# Reading an antibody interface with a phosphotransferase IIB component

The target is the cellobiose-specific phosphotransferase enzyme IIB component from bacteria: MKKILLVCAAGMSTSMLVKRMIDHANAISLEVNISALAIAEAKGKIKNNEVDVVLLGPQVRFQKPEIEAVAQGKMPVAVIEMKDYGTMNGQAVLEFAMKLLQE

The starting binder is an antibody Fv: VH: QVQLVQSGAEVKKPGSSVKVSCKASGGNFEDYQYSWVRQAPGQGLEYLGWIILLEREIKYNEKFKGRVTITADKSTSTAYMELSSLRSEDTAVYYCARTPVYYDDDDDYPQYWGQGTMVTVSS VL: DVVMTQSPLSLPVTLGQPASISCRSSQSLVDDHGNNYLYWFQQRPGQSPRRLIYKASNRDSGVPDRFSGSGSGTDFTLKISRVEAEDVGVYYCMQDLYFPPTFGQGTKLEIK

Predicted structure:
């Protein structure tokens, strides 16, 4: 089971996006673990290679170089498209994560 | 209707502090990013920092070495910027600006600016 | 910080003629999705800045279609197809891919 981690500063908006991603995964019978953490907690999981892909909310996009340094190439790190995040498009974000997992 | 109304002009002495307010109307106050930008007389624009309430994220331009503090008060729908240890080169118009965090599509991604607050630092 | 360089800095234009403003960044402004984090602002005399263009080529609501933005990577252009009297002011480009966001020096557009 692949593990998708969303990283946010500390907001409620990421939790709603995760719920919509889970709803879509269930609708298409896709087995995936989707979670969100604030950036400080996320670094620990990334450093320990505990997740398969890291998605950054656009509000923390400036942290991408630091997160990539922590990841050390062990998993993809990418920023969520601003329109998909702003509209809470769970399908689009899940599809983006799955594309990154296939690379 | 969306409006950002800033506090009035201020004259300050070097070494003091100024706190500029930006009262927002229209929409849910906490659904927006509030940014602060300044413009010295006859000069270009310079970014100070921003706050996103929903993400509890505050970001400062390191150029100011911790002299800038950005806060917000949800109960009054007001964002604040405080600049301490004022110098004559801090004389500028200070603007607040607002951009949505959530929106329905790209054409609901408006940006609104306050009227500006002139801060003059002189001895 | 990312350096934004505008050209020209002064742009006298005959009313009704086209105008073009160049903006160059010291680093690429394209993200992983192909979006260019380049923005254009207009500041009319005595007024607050007004965003015209977001993400290089998208007009904000209420911006006349005579304004258009183009470019990618490090080189960007704002065009006004037919300059009108109300277009007088200073135009700034800004990048928002790298922190802090940074502005060009400004281009002062005047009717000659």
């Amino acid at each position: 089971m692949k593990k998708i981690l969303l990283v946010c500063a500390a907001g409620m908006s990421t939790s709603m996006l995760v719920k919509r991603m889970i709803d879509h995964a269930n609708a298409i019978s896709l087995e995936v673990n989707i979670s969100a953490l604030a950036i400080a907690e996320a670094k620990g999981k990334i450093k320990n290679n505990e997740v398969d892909v890291v998605l950054l909310g656009p509000q923390v996009r400036f942290q991408k170089p630091e997160i990539e340094a922590v990841a050390q190439g062990k998993m993809p790190v990418a920023v969520i498209e601003m329109k998909d995040y702003g509209t809470m498009n769970g399908q689009a974000v899940l599809e983006f994560a799955m594309k990154l997992l296939q690379e | 209707q969306v409006q950002l109304v800033q506090s009035g002009a201020e004259v300050k002495k070097p070494g003091s502090s100024v706190k500029v307010s930006c009262k927002a109307s229209g929409g849910n106050f906490e659904d927006y990013q509030y940014s602060w930008v300044r413009q010295a007389p006859g000069q270009g624009l310079e970014y100070l920092g921003w706050i996103i309430l929903l993400e509890r994220e505050i970001k400062y331009n390191e150029k100011f070495k911790g002299r800038v503090t950005i806060t917000a008060d949800k109960s009054t729908s007001t964002a604040y910027m405080e600049l301490s240890s004022l110098r004559s080169e801090d004389t500028a118009v200070y603007y607040c600006a607002r951009t949505p965090v959530y929106y329905d599509d790209d054409d609901d991604y408006p940006q609104y600016w306050g009227q500006g607050t002139m801060v003059t630092v002189s001895s | 910080d990312v350096v934004m360089t505008q050209s020209p800095l002064s742009l006298p234009v005959t009313l009704g003629q086209p105008a073009s403003i160049s903006c160059r960044s010291s680093q690429s402004l394209v993200d992983d999705h192909g979006n260019n984090y380049l923005y254009w602002f207009q500041q009319r005399p005595g007024q607050s800045p007004r965003r015209l263009i977001y993400k290089a080529s998208n007009r904000d609501s209420g911006v006349p279609d005579r304004f258009s933005g183009s470019g990618s990577g490090t080189d960007f252009t704002l065009k006004i197809s037919r300059v009108e009297a109300e277009d007088v002011g200073v135009y700034y480009c800004m990048q928002d891919l790298y922190f802090p966001p940074t502005f060009g020096q400004g281009t002062k557009l005047e009717i000659k």

Binder residues carry the chain label VH or VL, and residues without one belong to the target. Numbering is sequential along each chain. Every structure here is a model, and every statement about binding is a prediction drawn from it, not a measurement.

The site spans the target loop around A9 to S13, the stretch from Q59 to P65, and the region from A78 to M88, with F96 nearby. CDR-H2 meets A9, A10, Q59 and F62, while CDR-H3 lies against M82 and G86. CDR-L3 faces the helix residues R61 and F62, and CDR-L1 reaches K64 and E81. Each design is built from and compared with the reference, the best sequence so far.

## CDR-L3 and CDR-H3 around F62 and S13

Problem: What happens when VL Y98H puts a smaller, more polar ring in CDR-L3?

Solution: The replacement is predicted to be deleterious. VL Y98 only grazes F62, yet the histidine design cannot be placed reliably on the target. So faint a contact does not explain the result, and the start remains the reference.

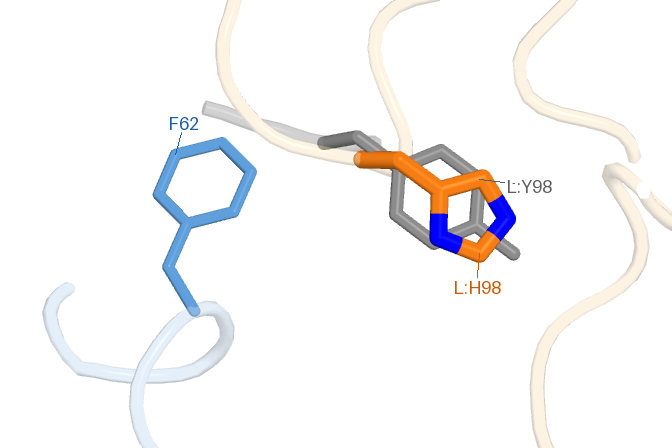
VL Y98H is shown beside target F62, with the old side chain gray, the new one orange and target residues blue. Here and below, any dashes link polar atoms that lie close in one sampled model; the description keeps to bonds found in a majority of the models.

Problem: How does VH Y102M + VL Y98V fare, exchanging a tyrosine in each CDR3 for a nonaromatic side chain?

Solution: Predicted affinity is lower, so both tyrosines stay. VH Y102 hydrogen-bonds to S13 and rests against S13, G86 and M88. Methionine lacks its ring and hydroxyl, which may matter, but the new pose is uncertain and the two replacements cannot be separated.

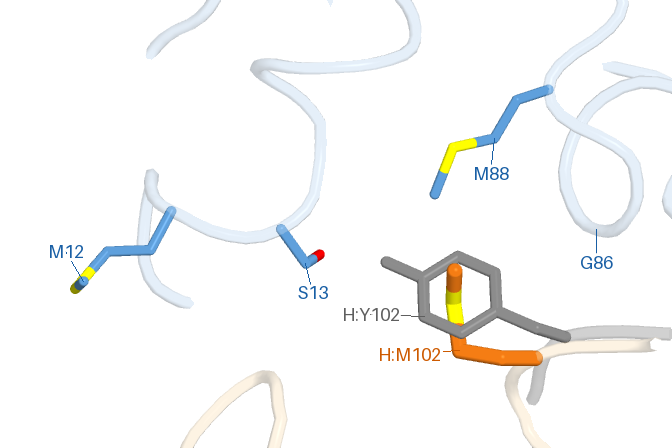
VH Y102M is shown with target M12, S13, G86 and M88.

Problem: What does adding a hydroxyl in CDR-L3 through VL F99Y do?

Solution: This design is predicted to bind worse and is set aside. VL F99 packs against F62, whereas the tyrosine version has no dependable pose. One possibility is that a polar group is poorly accommodated at this hydrophobic contact.

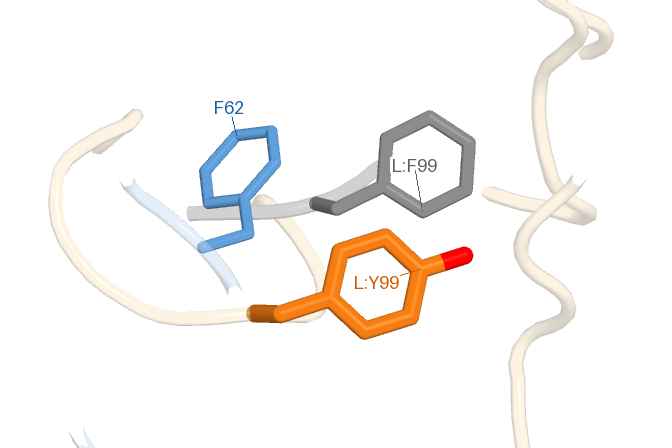
VL F99Y is shown beside target F62.

## The VH loops along A9, Y85 and G86

Problem: What follows from VH E57L + VH Y103F, which removes a charge from CDR-H2 and a hydroxyl from CDR-H3?

Solution: The pair is predicted to be beneficial and becomes the reference. VH L57 keeps the glutamate's contact with A9 and adds V60. VH F103 gives up a hydrogen bond to the M82 backbone but retains the backbone bond with G86, and its packing extends from M82 and G86 to K83 and T87. Elsewhere, VH E55 loses contact with Q59, and VH Y109 with M82. Broader nonpolar packing plausibly outweighs these losses, though neither replacement can be credited alone.

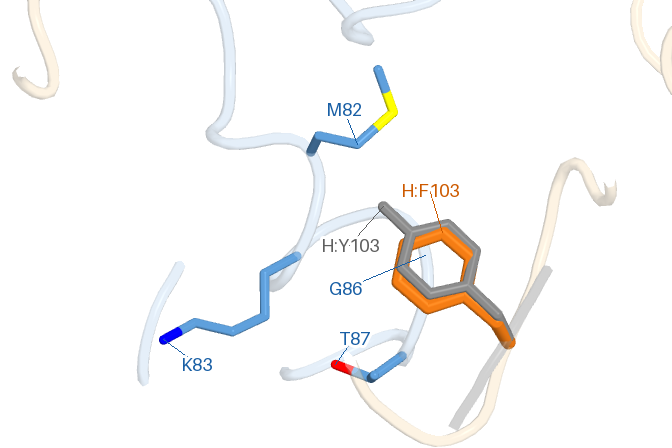
VH Y103F is shown with target M82, K83, G86 and T87.

Problem: How does the interface respond to VH E55R + VL N35K, with positive charges in CDR-H2 and CDR-L1?

Solution: Predicted affinity is much lower, and the pair is dropped. In the reference, VH E55 hydrogen-bonds to Y85 and VL N35 to E81. Longer cationic side chains may disrupt both bonds, but there is no trustworthy pose to confirm it. A nearby target glutamate does not guarantee that a design with lysine will profit.

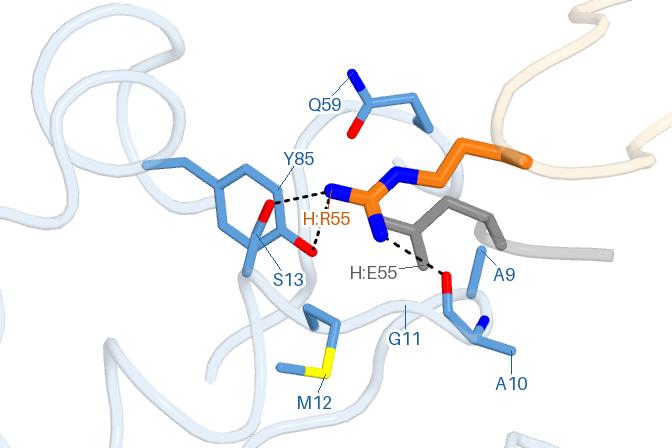
VH E55R is shown with target A9 to S13, Q59 and Y85.

Problem: What is the effect of VH L54K + VH Q111E, placing a base in CDR-H2 and an acid in CDR-H3?

Solution: The combination is computed to be favorable and is carried forward. Like the leucine, VH K54 only brushes A10, G11 and M12, and neither residue at VH 111 has a lasting target contact. VH R56 even loses its packing on A10, as does VH Y102 on Y85 and G86. The contacts leave this gain unexplained.

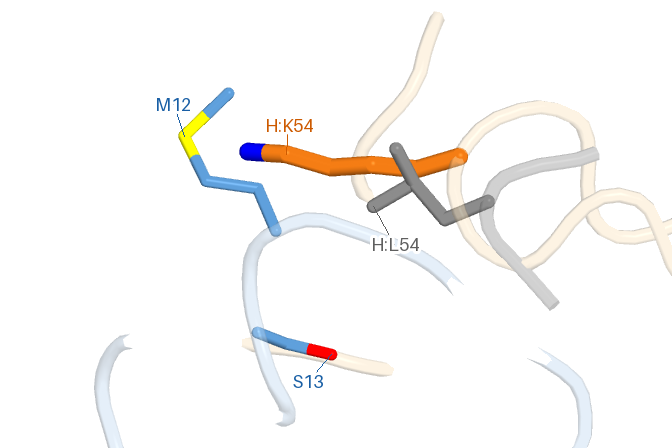
VH L54K is shown near target M12 and S13.

## The VL loops at K64 and F62

Problem: What happens when VL D32Y trades an acid in CDR-L1 for an aromatic ring?

Solution: The trade is computed to be unfavorable, so aspartate stays. VL D32 forms a salt bridge with K64. Tyrosine instead lies against target F96 and L100 and hydrogen-bonds to E103. The charge pair appears to be worth more than these new contacts.

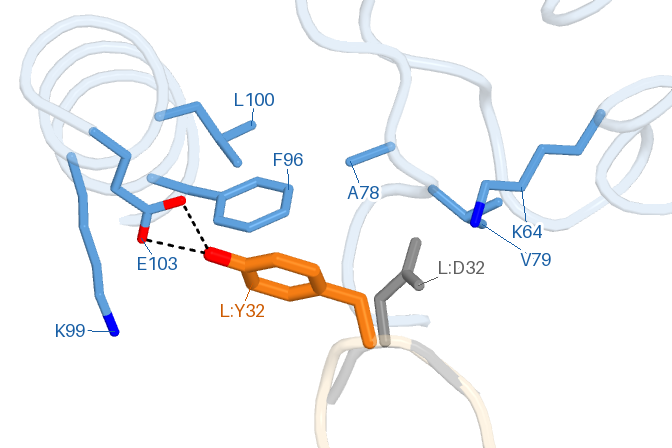
VL D32Y is shown with target residues including K64, F96, L100 and E103.

Problem: How does a small branched side chain fare in CDR-L3, as VL F99V?

Solution: Predicted affinity is lower, and the reference stands. Valine still touches F62, but it probably covers less of that ring than phenylalanine does.

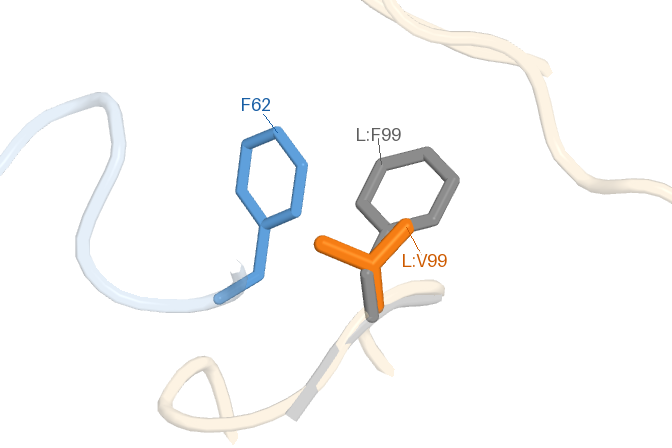
VL F99V is shown beside target F62.

Problem: What about VL Y98F + VL F99L in the same loop?

Solution: This pair is predicted to be neutral and is not adopted. VL F98 skims F62 as the tyrosine does, VL L99 maintains the packing on F62, and VH Y102 regains contact with Y85. Alongside the valine and tyrosine results, this suggests that VL 99 suits a fairly large, fully nonpolar side chain, although leucine is not tested alone.

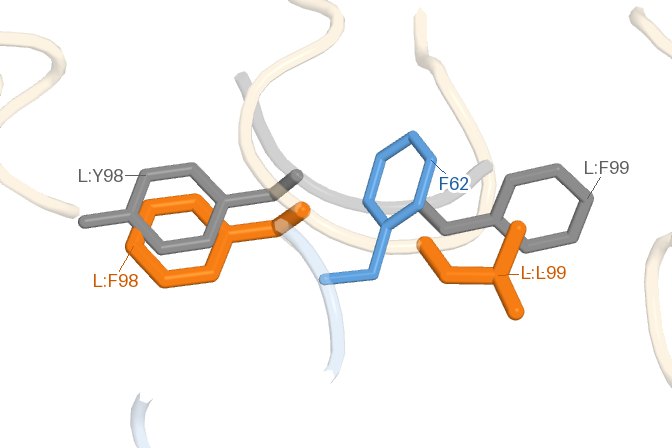
VL Y98F + VL F99L is shown beside target F62.

## Around K83, R61 and Q59

Problem: What does VH D106P do, bringing a rigid, uncharged residue into CDR-H3?

Solution: Predicted affinity is about the same, leaving the reference in place. The aspartate makes only glancing contact with K83, whereas proline sits against K83 and T87, and VH E55 regains Q59. Added packing need not give a net gain, perhaps because proline also removes a negative charge near a lysine.

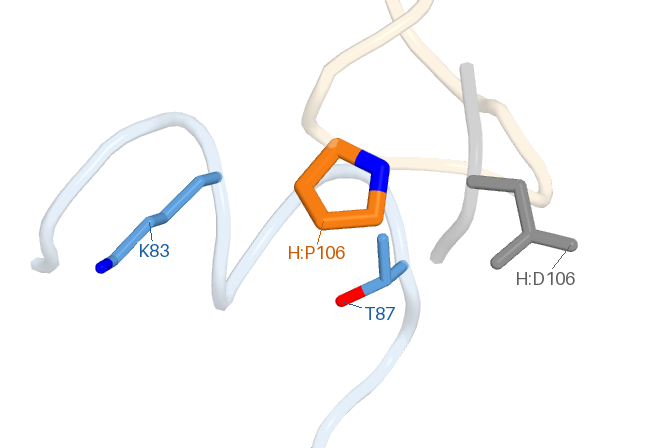
VH D106P is shown with target K83 and T87, with the old binder laid onto the new pose.

Problem: How does VL D96F fare, exchanging an acid in CDR-L3 for a hydrophobic ring?

Solution: It is predicted to be deleterious and is discarded. VL D96 holds R61 through both a backbone hydrogen bond and a salt bridge. Phenylalanine keeps the backbone bond and reaches F62, but that packing apparently cannot repay the lost charge pair.

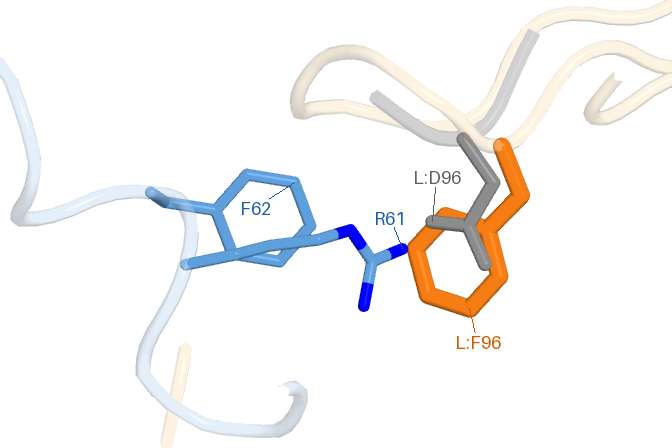
VL D96F is shown with target R61 and F62.

Problem: What happens when VH I52T makes a CDR-H2 side chain smaller and more polar?

Solution: The design is predicted to bind worse, so isoleucine is retained. VH I52 packs against Q59, which threonine scarcely reaches. Although VH E55 gains contact with Q59 and VH Y102 with Y85, the isoleucine's bulk seems to count for more. Even a polar residue such as glutamine offers a surface for packing.

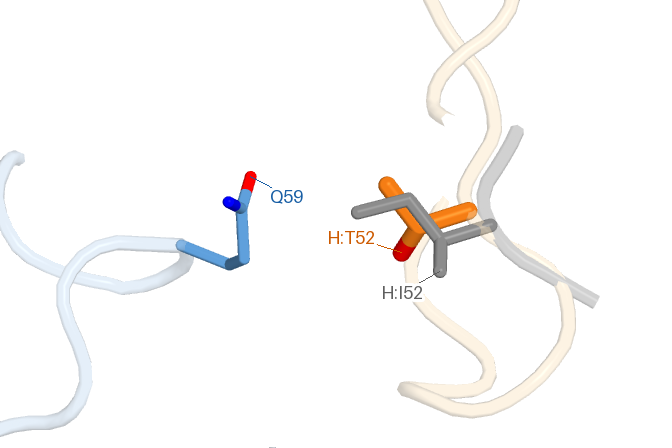
VH I52T is shown beside target Q59.

Problem: What results from VH Y102H + VL D96Y, which alters both CDR3 loops?

Solution: The pair is computed to be strongly unfavorable and is not kept. VH Y102 touches and hydrogen-bonds to S13, while histidine finds no stable partner. VL Y96 keeps the backbone bond to R61 and meets F62, but forfeits the salt bridge. VH F103 also loses T87. Removing two polar links at once may explain the size of the drop.

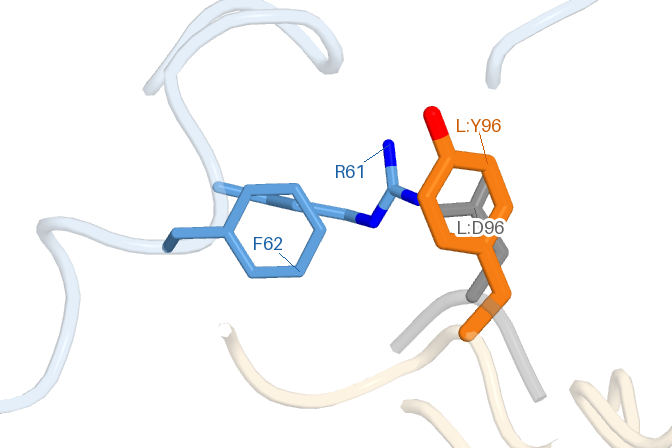
VL D96Y is shown with target R61 and F62.

Problem: How does VL Y37W + VL D96R fare, enlarging a CDR-L1 ring and reversing a CDR-L3 charge?

Solution: It is predicted to bind far worse, and the reference is unchanged. Tryptophan keeps the tyrosine's contact with R61 and adds M82, while VL R96 retains only the backbone bond to R61. Three hydrogen bonds vanish elsewhere: VH E55 to Y85, VH Y102 to S13 and VH F103 to G86. Repulsion between the arginines may shift the whole interface, though the larger ring could contribute.

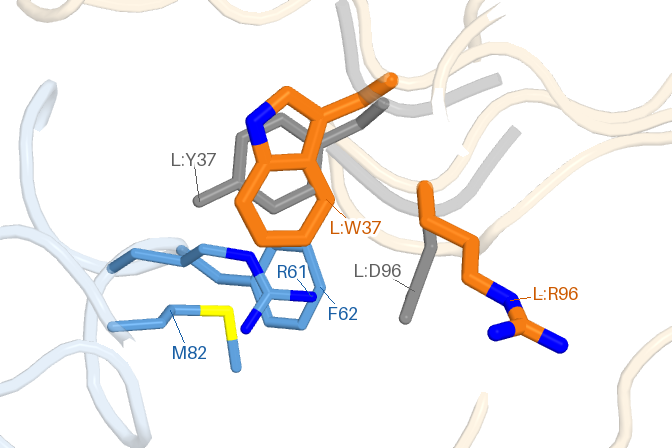
VL Y37W + VL D96R is shown with target R61, F62 and M82.

## CDR-H1 and CDR-L2

Problem: What is the effect of VH Q33E + VL N58D, turning amides in CDR-H1 and CDR-L2 into acids?

Solution: Predicted affinity is lower, so the amides stay. Neither position holds a target contact before or after, while VH R56 regains A10 and VH Y102 regains Y85. These contacts do not account for the decline.

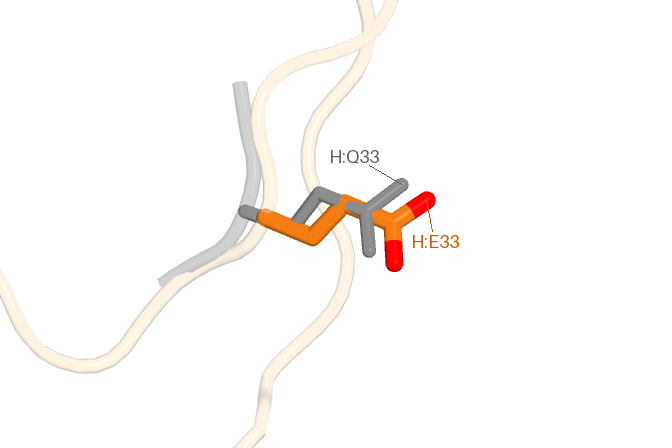
VH Q33E is shown, with no target residue close enough to draw.

Problem: What happens when VH D31Y exchanges a CDR-H1 acid for tyrosine?

Solution: Predicted affinity is higher, and this design becomes the reference. Neither side chain engages the target consistently. VH Y102 gains packing on Y85, but that also occurs in designs predicted to be neutral or deleterious, so the cause remains unclear.

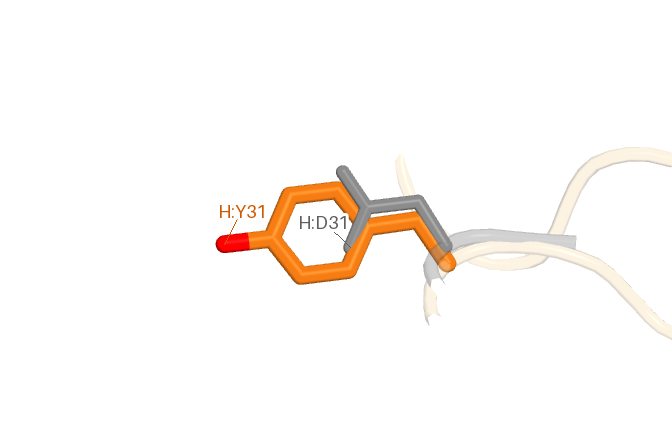
VH D31Y is shown, with no target residue close enough to draw.

## The whole interface

The best design carries VH D31Y + VH L54K + VH E57L + VH Y103F + VH Q111E, with VL unchanged. It is predicted to bind far better than the start, with moderate confidence in the modeled interface.

Its sequence is: VH: QVQLVQSGAEVKKPGSSVKVSCKASGGNFEYYQYSWVRQAPGQGLEYLGWIILKERLIKYNEKFKGRVTITADKSTSTAYMELSSLRSEDTAVYYCARTPVYFDDDDDYPEYWGQGTMVTVSS VL: DVVMTQSPLSLPVTLGQPASISCRSSQSLVDDHGNNYLYWFQQRPGQSPRRLIYKASNRDSGVPDRFSGSGSGTDFTLKISRVEAEDVGVYYCMQDLYFPPTFGQGTKLEIK

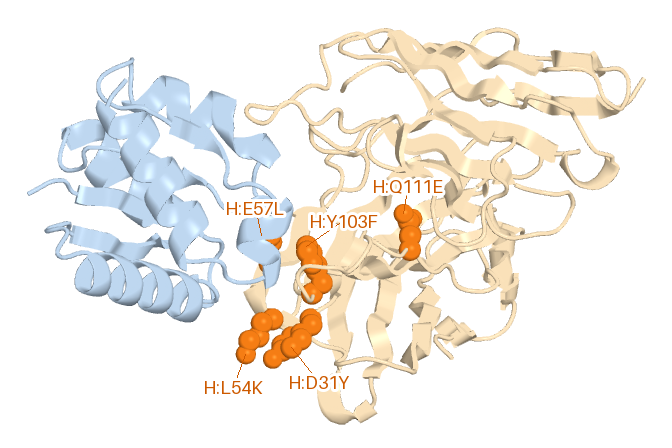
The final complex is shown with the target pale blue, the binder pale orange and the side chains that differ from the start as orange spheres.

For this target, the predictions favor acids at VL 32 and VL 96, paired with K64 and R61. They favor sizeable nonpolar side chains at VL 99 against F62 and at VH 52 against Q59. VH L57 near A9 and VH F103 over K83, G86 and T87 are favored as a pair. VH Y31 and the pair VH K54 and VH E111 also help in the models, without a clear structural reason.

The best model keeps VH E55 bonded to S13 and Y85, VL N35 bonded to E81, and VH Y102 against Y85 and M88, although these positions are only tested in combinations. It also relies on VL Y37 against R61 and M82, and on two untested residues, VH W50 on F62 and VL H33 at the V79 and E81 backbone.

The predictions argue against trading either salt bridge for aromatic packing, shrinking VH 52 to threonine or VL 99 to valine, and placing histidine at VL 98 or tyrosine at VL 99. The steepest predicted losses come from paired replacements that remove the acid at VH 55 or VL 96, so those combinations are the ones most worth avoiding.